# Designing a minibinder against a Selenomonas phosphohexomutase domain protein

The target is the alpha-D-phosphohexomutase alpha/beta/alpha domain-containing protein from Selenomonas.

Target sequence: MNIMDNNLREVEQLIMESDFDPAGGNPEKSLKADVMENYVEQLLSAIDLRQLKPYKVVANTVNATAGPVINALEKKLPFDIVKVHNVFDRSFPNGVPDSNDQAMRDYTAAAVREQEADMGVLWDLDFGRCCLFDEKGEVIEGECKTRGMLVWILVLALLAKSDCRTVSELLPDRSFCFEKLVESLKQLSK

Starting binder sequence: PSAEEQMEMLGTKLDRLGALMTMEYMIEPLLDEMEDEDDKFALLNAVRRAVNAVLANDDEAYKRRVKAKEKLKRELEAKQAAKKQ

Predicted complex (target, then binder):
């Protein structure tokens, strides 16, 4: 599986090169909790929460790590998040997360339409990539770097600041690019 | 650094942290099956130390990891060349 190769290999190398010291004192605090708190803090440092509106979002995390991340973010974001396959399960009962998988896309699109959501998101295994869905359930493709857990918030921030009422009006070409979203938000913040 | 460069650095850091979280979740069953609490604790501390180095933006730890990665790559290439002999 090549979806995570560079990031996962880098983490594996850091672990292999760690000073492995059984006597290294440490509180019994969960490693997952420490990383999650820092992740959420870093991610939200890029967002002006005052500019967000309570959009309804379908979040399909396909039983992967994005589920716990969405749970942590939900507490700090104003969105109404409809969680799909949100419980982490490494057996992947709904398939290995793949934002290019047509069946997963069809399922997410149907959920967007059924829920009358403003947007949908489908993430890859390590949520570095994603695809979005407009309010009609039409796929919005990510170009280049997608920054999967950041871009969906940036699109909604841009929508809130724009004259557009819907994601389909905001992104009529049905594509997004992280760098362009950042630049667009910069211009509207003036 | 510019605001654009700061956002790119943040995005890269988030990608690395996301990979670390995903790895931790995937190895959790192995941790649950380990019987030696000292070994379990030591593995968790090693992973936490690696995560802390990434989060603290520790240049020296990162440089050590990069050098070790390159050394391993060179050793693999040398083994492949020697195997041809």
């Amino acid at each position: 599986m090549n979806i995570m190769d560079n990031n996962l290999r880098e983490v594996e190398q850091l672990i292999m090169e760690s000073d492995f010291d059984p006597a290294g004192g440490n509180p019994e605090k969960s490693l997952k909790a420490d990383v999650m708190e820092n992740y959420v803090e870093q991610l939200l440092s890029a967002i002006d929460l005052r500019q967000l509106k309570p959009y309804k979002v379908v979040a399909n995390t396909v039983n992967a790590t994005a589920g716990p991340v969405i749970n942590a973010l939900e507490k700090k974001l104003p969105f109404d998040i409809v969680k799909v396959h949100n419980v982490f399960d490494r057996s992947f009962p709904n398939g290995v997360p793949d934002s290019n998988d047509q069946a997963m896309r069809d399922y997410t699109a149907a959920a967007v339409r059924e829920q009358e959501a403003d947007m949908g998101v489908l993430w890859d295994l390590d949520f570095g990539r994603c695809c979005l869905f407009d309010e009609k359930g039409e796929v919005i493709e990510g170009e280049c770097k997608t920054r999967g857990m950041l871009v969906w918030i940036l699109v909604l921030a841009l929508l809130a600041k724009s004259d557009c009422r819907t994601v389909s009006e905001l992104l009529p070409d049905r594509s997004f690019c992280f760098e362009k979203l950042v630049e667009s938000l910069k211009q509207l913040s003036k | 650094p510019s605001a654009e460069e700061q956002m790119e650095m943040l995005g890269t850091k988030l990608d690395r942290l996301g990979a670390l979280m995903t790895m931790e979740y995937m190895i959790e069953p192995l941790l649950d099956e380990m019987e030696d609490e000292d070994d379990k604790f030591a593995l968790l501390n090693a992973v936490r130390r690696a995560v802390n180095a990434v989060l603290a933006n520790d240049d020296e730890a990162y440089k050590r990891r990069v050098k070790a990665k390159e050394k391993l790559k060179r050793e693999l290439e040398a083994k492949q060349a020697a195997k041809k002999q």

All structures and binding outcomes here are computed predictions, and none has been measured in an experiment.

## Helix 2 and the contact with target L31

What does F41M do in helix 2 of the binder?

Result: The mutant ranks about level with the starting design, which remains the current lead. Neither phenylalanine nor methionine holds a steady contact with the target here. The binder shifts, bringing its M23 against target L14 and taking its E24 off target L31, with no clear net effect.

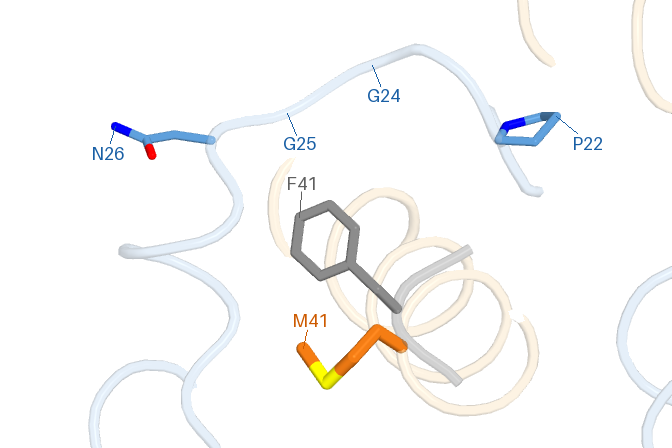
F41M near target P22, G24, G25 and N26, with the old side chain in gray, the new one in orange and target residues in blue. Here and below, any dashes link polar atoms that lie close in one sampled model; the text counts only contacts that most of the models share.

How does E24L, in helix 1, affect the design?

Result: Predicted affinity is higher, and this mutant becomes the current lead. Like the glutamate before it, leucine lies against target L31 and K32. A nonpolar side chain probably suits L31 and the hydrocarbon stem of K32 better. Elsewhere, binder K13 gains a hydrogen bond to target Q42, and binder L44 meets target P27.

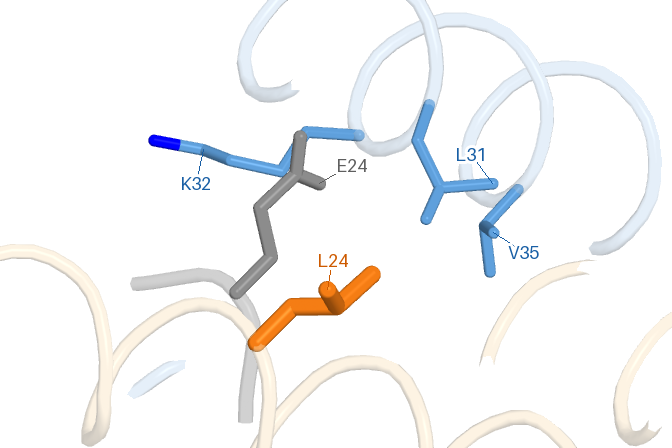
E24L beside target L31, K32 and V35.

## Along the target helix from N38 to L43

What happens when L14W puts a tryptophan in helix 1?

Result: The mutant ranks far lower than the current lead. Binder L14 sits among target Y39, Q42, L43 and L150. Tryptophan keeps Y39 and L43, reaches R147 and hydrogen-bonds to the Y39 backbone. However, the binder moves, losing the salt bridge from its E8 to target R147 and the hydrogen bond from its K13 to target Q42. The double ring seems too bulky for this site.

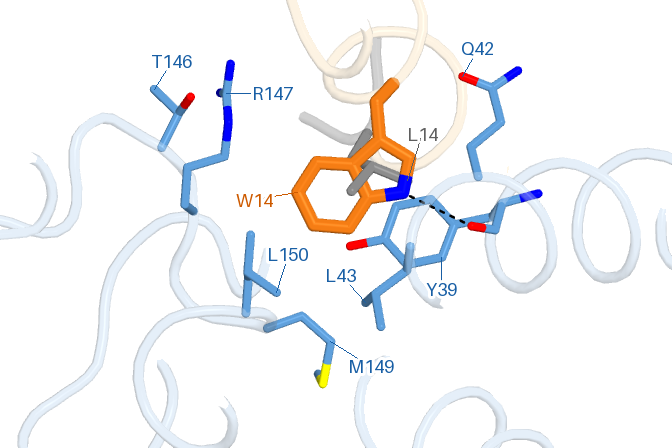
L14W among target residues including Y39, Q42, L43, R147 and L150.

How does a smaller ring, L14F, fare at the same position?

Result: It comes out far behind in the prediction, so leucine stays. Phenylalanine still touches target Y39, Q42 and L43, but not L150. Binder L10 leaves target A46, and binder K13 again loses its hydrogen bond. Together, the two aromatic mutants suggest that the site fits a branched leucine much better than a rigid ring.

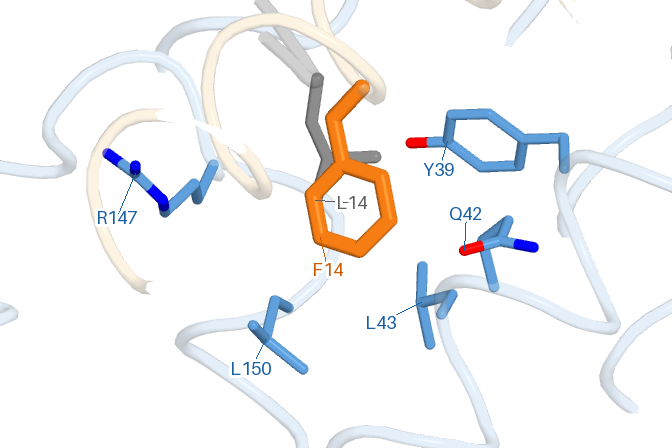
L14F with target Y39, Q42, L43, R147 and L150.

What is the effect of L55H, in helix 2?

Result: This mutant is expected to be a weaker binder and is set aside. Leucine rests on target N38 and Q42, whereas histidine touches only N38. The binder also repositions, and its F41 parts from target P27. The more polar ring probably covers this stretch of helix less well.

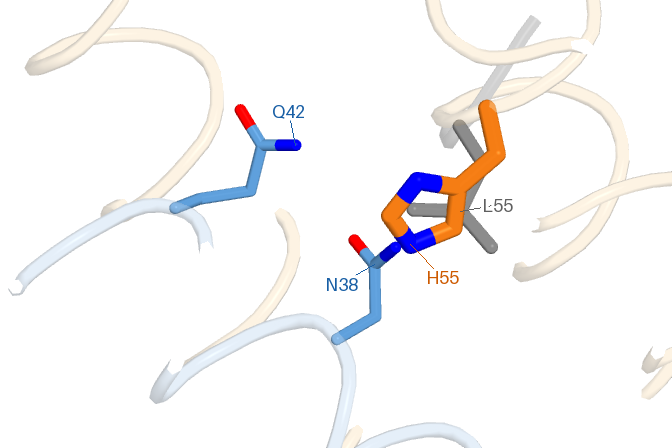
L55H next to target N38 and Q42.

## Around target F20 and K32, and out to helix 3

What follows from E28S+R48K, with one change in helix 1 and one in helix 2?

Result: The pair ranks higher, and both changes join the current lead. Binder E28 forms a salt bridge with target K32 but lies close to the target's own E28, a like charge. Serine hydrogen-bonds to both, plausibly relieving repulsion. At binder position 48, lysine keeps arginine's contact with target L31 and adds F20 as the binder settles differently. This mutant alone cannot assign the gain to either change.

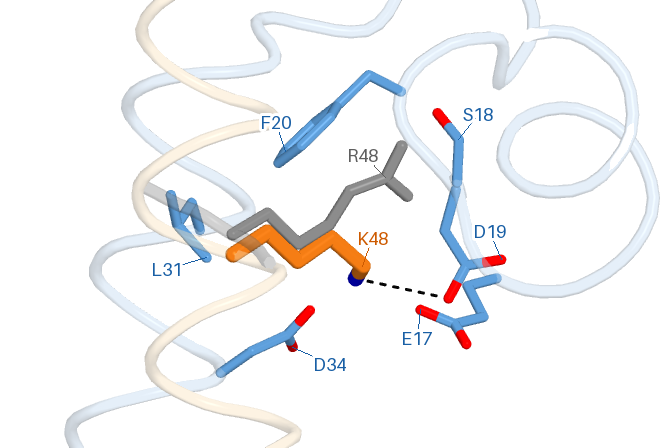
R48K with target residues including D19, F20, L31 and D34.

Does K63E, a charge reversal in helix 3, make a difference?

Result: It comes out ahead in the prediction and is carried forward. Neither lysine nor glutamate makes a lasting contact with the target, so the contacts do not explain the gain.

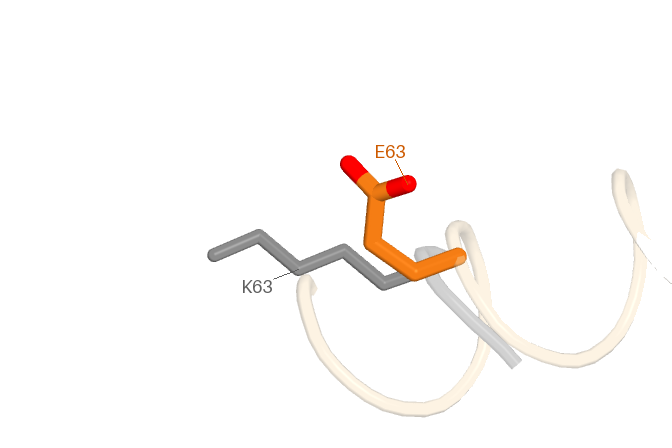
K63E, with no target residue near enough to be drawn.

What does K48L do to the helix 2 contact?

Result: Predicted affinity is lower, and the current lead keeps K48. Lysine lies along target F20 and L31 and forms a salt bridge with target D19. Leucine retains the nonpolar contacts but loses D19, which suggests that the charged tip matters as well as the hydrocarbon stem.

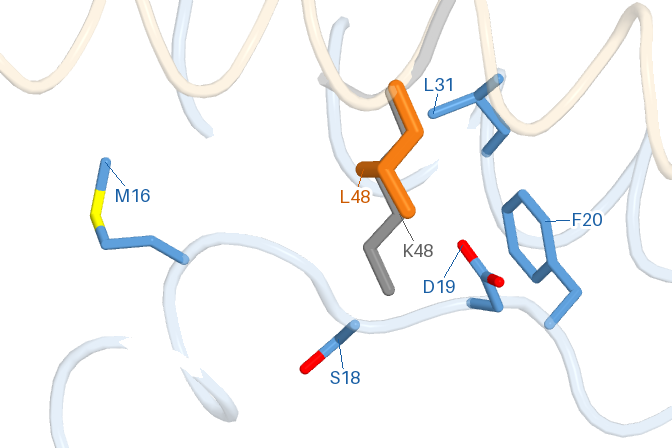
K48L facing target M16, S18, D19, F20 and L31.

## The salt bridges of helices 1 and 2

How does the design respond to D15M+R49S, which removes a charge from each of these helices?

Result: Its rank is essentially unchanged, and neither change is kept. Binder D15 pairs with target R147, while methionine leans on target T146 instead. Binder R49 pairs with target E12 and touches M16, while serine finds no regular partner. The binder shifts too. Either these salt bridges add little or the new arrangement offsets their loss.

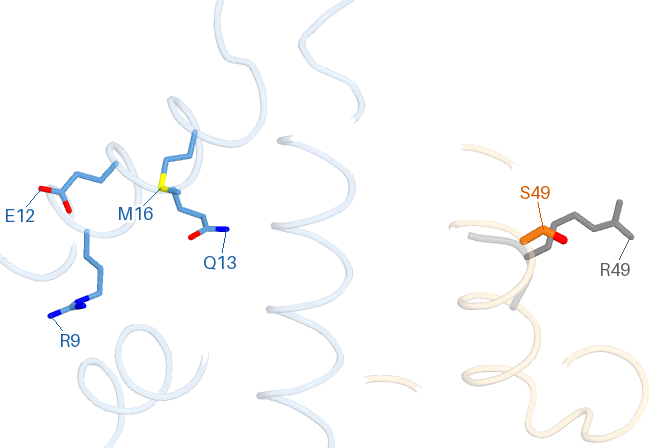
R49S near target R9, E12, Q13 and M16.

What about E8N+R49K, again in helices 1 and 2?

Result: The mutant ranks lower and is dropped. Binder E8 forms salt bridges with target K145 and R147, despite lying near the negative E179. Asparagine only grazes target R147, F178 and E179. Lysine at binder position 49 gives up target E12 and M16 for faint contact with E17 and D19. The tolerance of R49S in the previous pair points toward E8N as the cause, but neither change is tested alone.

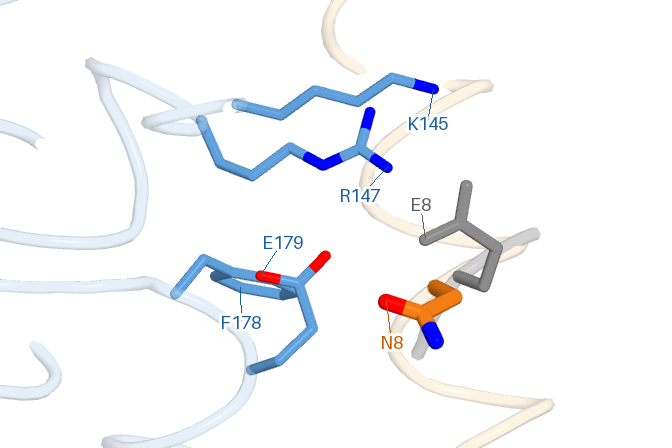
E8N beside target K145, R147, F178 and E179.

What happens when K48R restores the original arginine in helix 2?

Result: Predicted affinity is about the same, so lysine remains. Arginine also lies on target F20 and L31, with a salt bridge to D34 in place of D19. Either long, positive side chain appears to serve. This hints that E28S supplies most of the earlier gain from E28S+R48K, although the binder now also carries K63E.

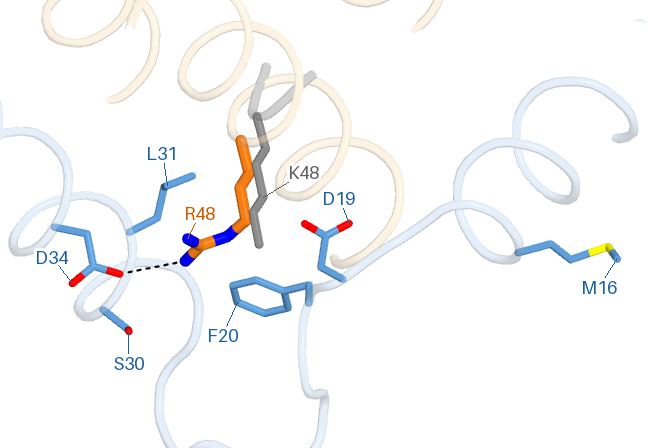
K48R with target residues including D19, F20, L31 and D34.

## Helix 1 near target R147 and D126

Does adding a positive charge with T12K alter the ranking?

Result: The mutant comes out roughly even in the prediction, and the current lead stands. Threonine only brushes target R147, and lysine has no consistent contact. Salt bridges from binder D15 to target R147 and from binder E8 to target K145 disappear, while binder E4 meets target E179. Those particular bridges seem dispensable here.

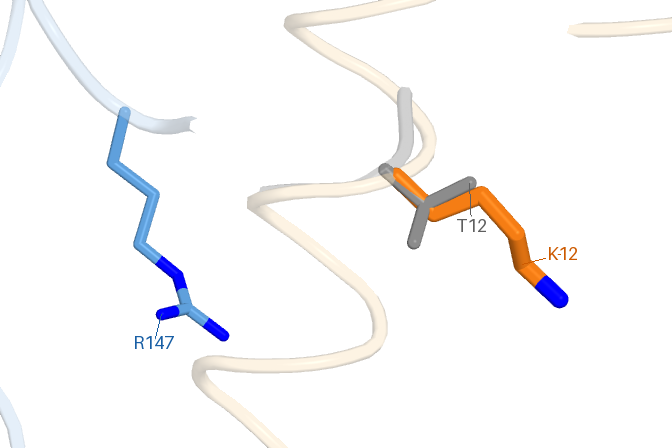
T12K near target R147.

What does a larger side chain do in A19L?

Result: The mutant is expected to be a far weaker binder, and alanine is retained. Alanine scarcely reaches target D126, whereas leucine presses against it. The binder is displaced, losing hydrogen bonds from its T22 to target T65, its K13 to target Q42, and its M26 backbone to target R90. A new salt bridge from binder K69 to target D126 does not appear to compensate. Nonpolar bulk beside this acidic loop residue probably pushes helix 1 out of place.

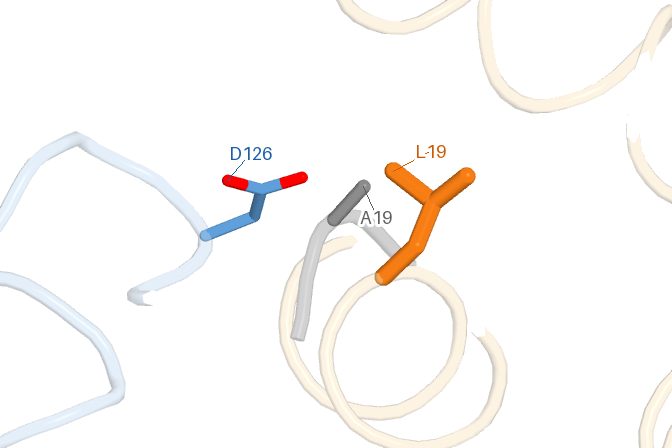
A19L beside target D126.

How does G11E, which adds a negative charge, compare with the current lead?

Result: The two rank about equally, and the change is not adopted. Glycine makes only glancing contact with target R147, while glutamate forms a salt bridge with it. However, binder E8 loses its bridges to target K145 and R147, so the new pairing seems to replace existing ones without adding to them.

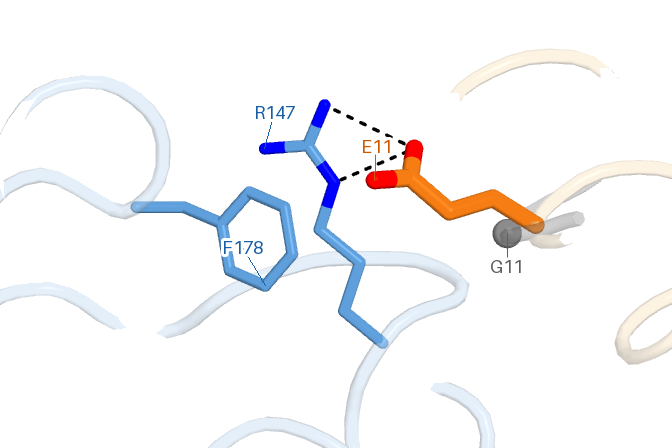
G11E with target R147 and F178.

What comes of placing an aromatic ring nearby with T12Y?

Result: It falls behind in the prediction, so threonine stays. Tyrosine loses threonine's light touch on target R147 and finds no stable partner. Binder L10 comes off target A46, and binder E8 loses its bridge to target K145. That bridge also disappears with T12K at no clear cost, so the contacts explain this outcome only in part.

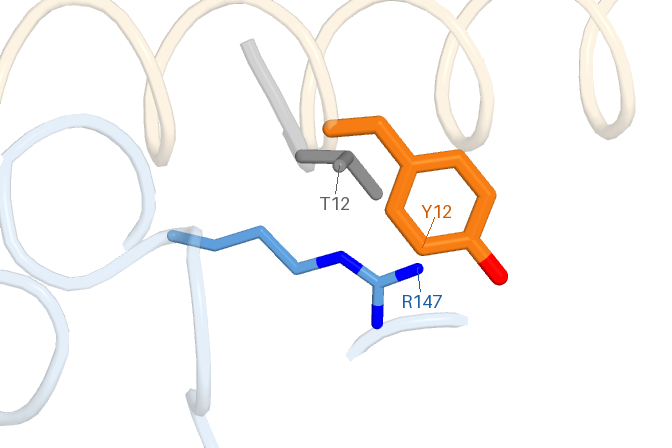
T12Y near target R147.

## The whole interface

The best design carries E24L+E28S+R48K+K63E. It ranks far higher than the starting design, and its interface is predicted with confidence.

Final binder sequence: PSAEEQMEMLGTKLDRLGALMTMLYMISPLLDEMEDEDDKFALLNAVKRAVNAVLANDDEAYERRVKAKEKLKRELEAKQAAKKQ

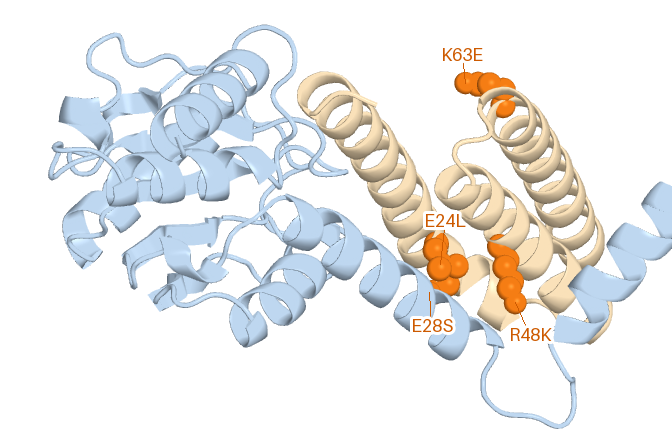
The final complex, with the target in pale blue, the binder in pale orange and the side chains that differ from the start as orange spheres.

## What this target wants from a binder

The predictions favor a largely nonpolar face on helix 1, with leucine at position 14 against target Y39, Q42 and L43, and leucine at 24 against target L31 and K32. Binder M7, L10, L17, M21, Y25 and M26 extend this face, and binder T22 hydrogen-bonds to target T65, though none of these is tested by a change. On helix 2, leucine is preferred to histidine at 55, beside target N38.

Among the polar positions, the predictions favor a long, positive side chain at 48, able to lie on target F20 and L31 while reaching an aspartate. They probably also favor a small, neutral hydrogen-bonding residue at 28, facing target E28 and K32, and an acidic residue at or near 8 to meet target R147. Glutamate at 63 ranks above lysine without any steady contact.

The changes to avoid most, by these predictions, are aromatic rings at binder position 14 and leucine-sized bulk at 19. Tyrosine at 12 and leucine at 48 also lower predicted affinity. A new contact is best judged together with those it displaces, since L14W and A19L each gain a polar interaction and still rank far lower.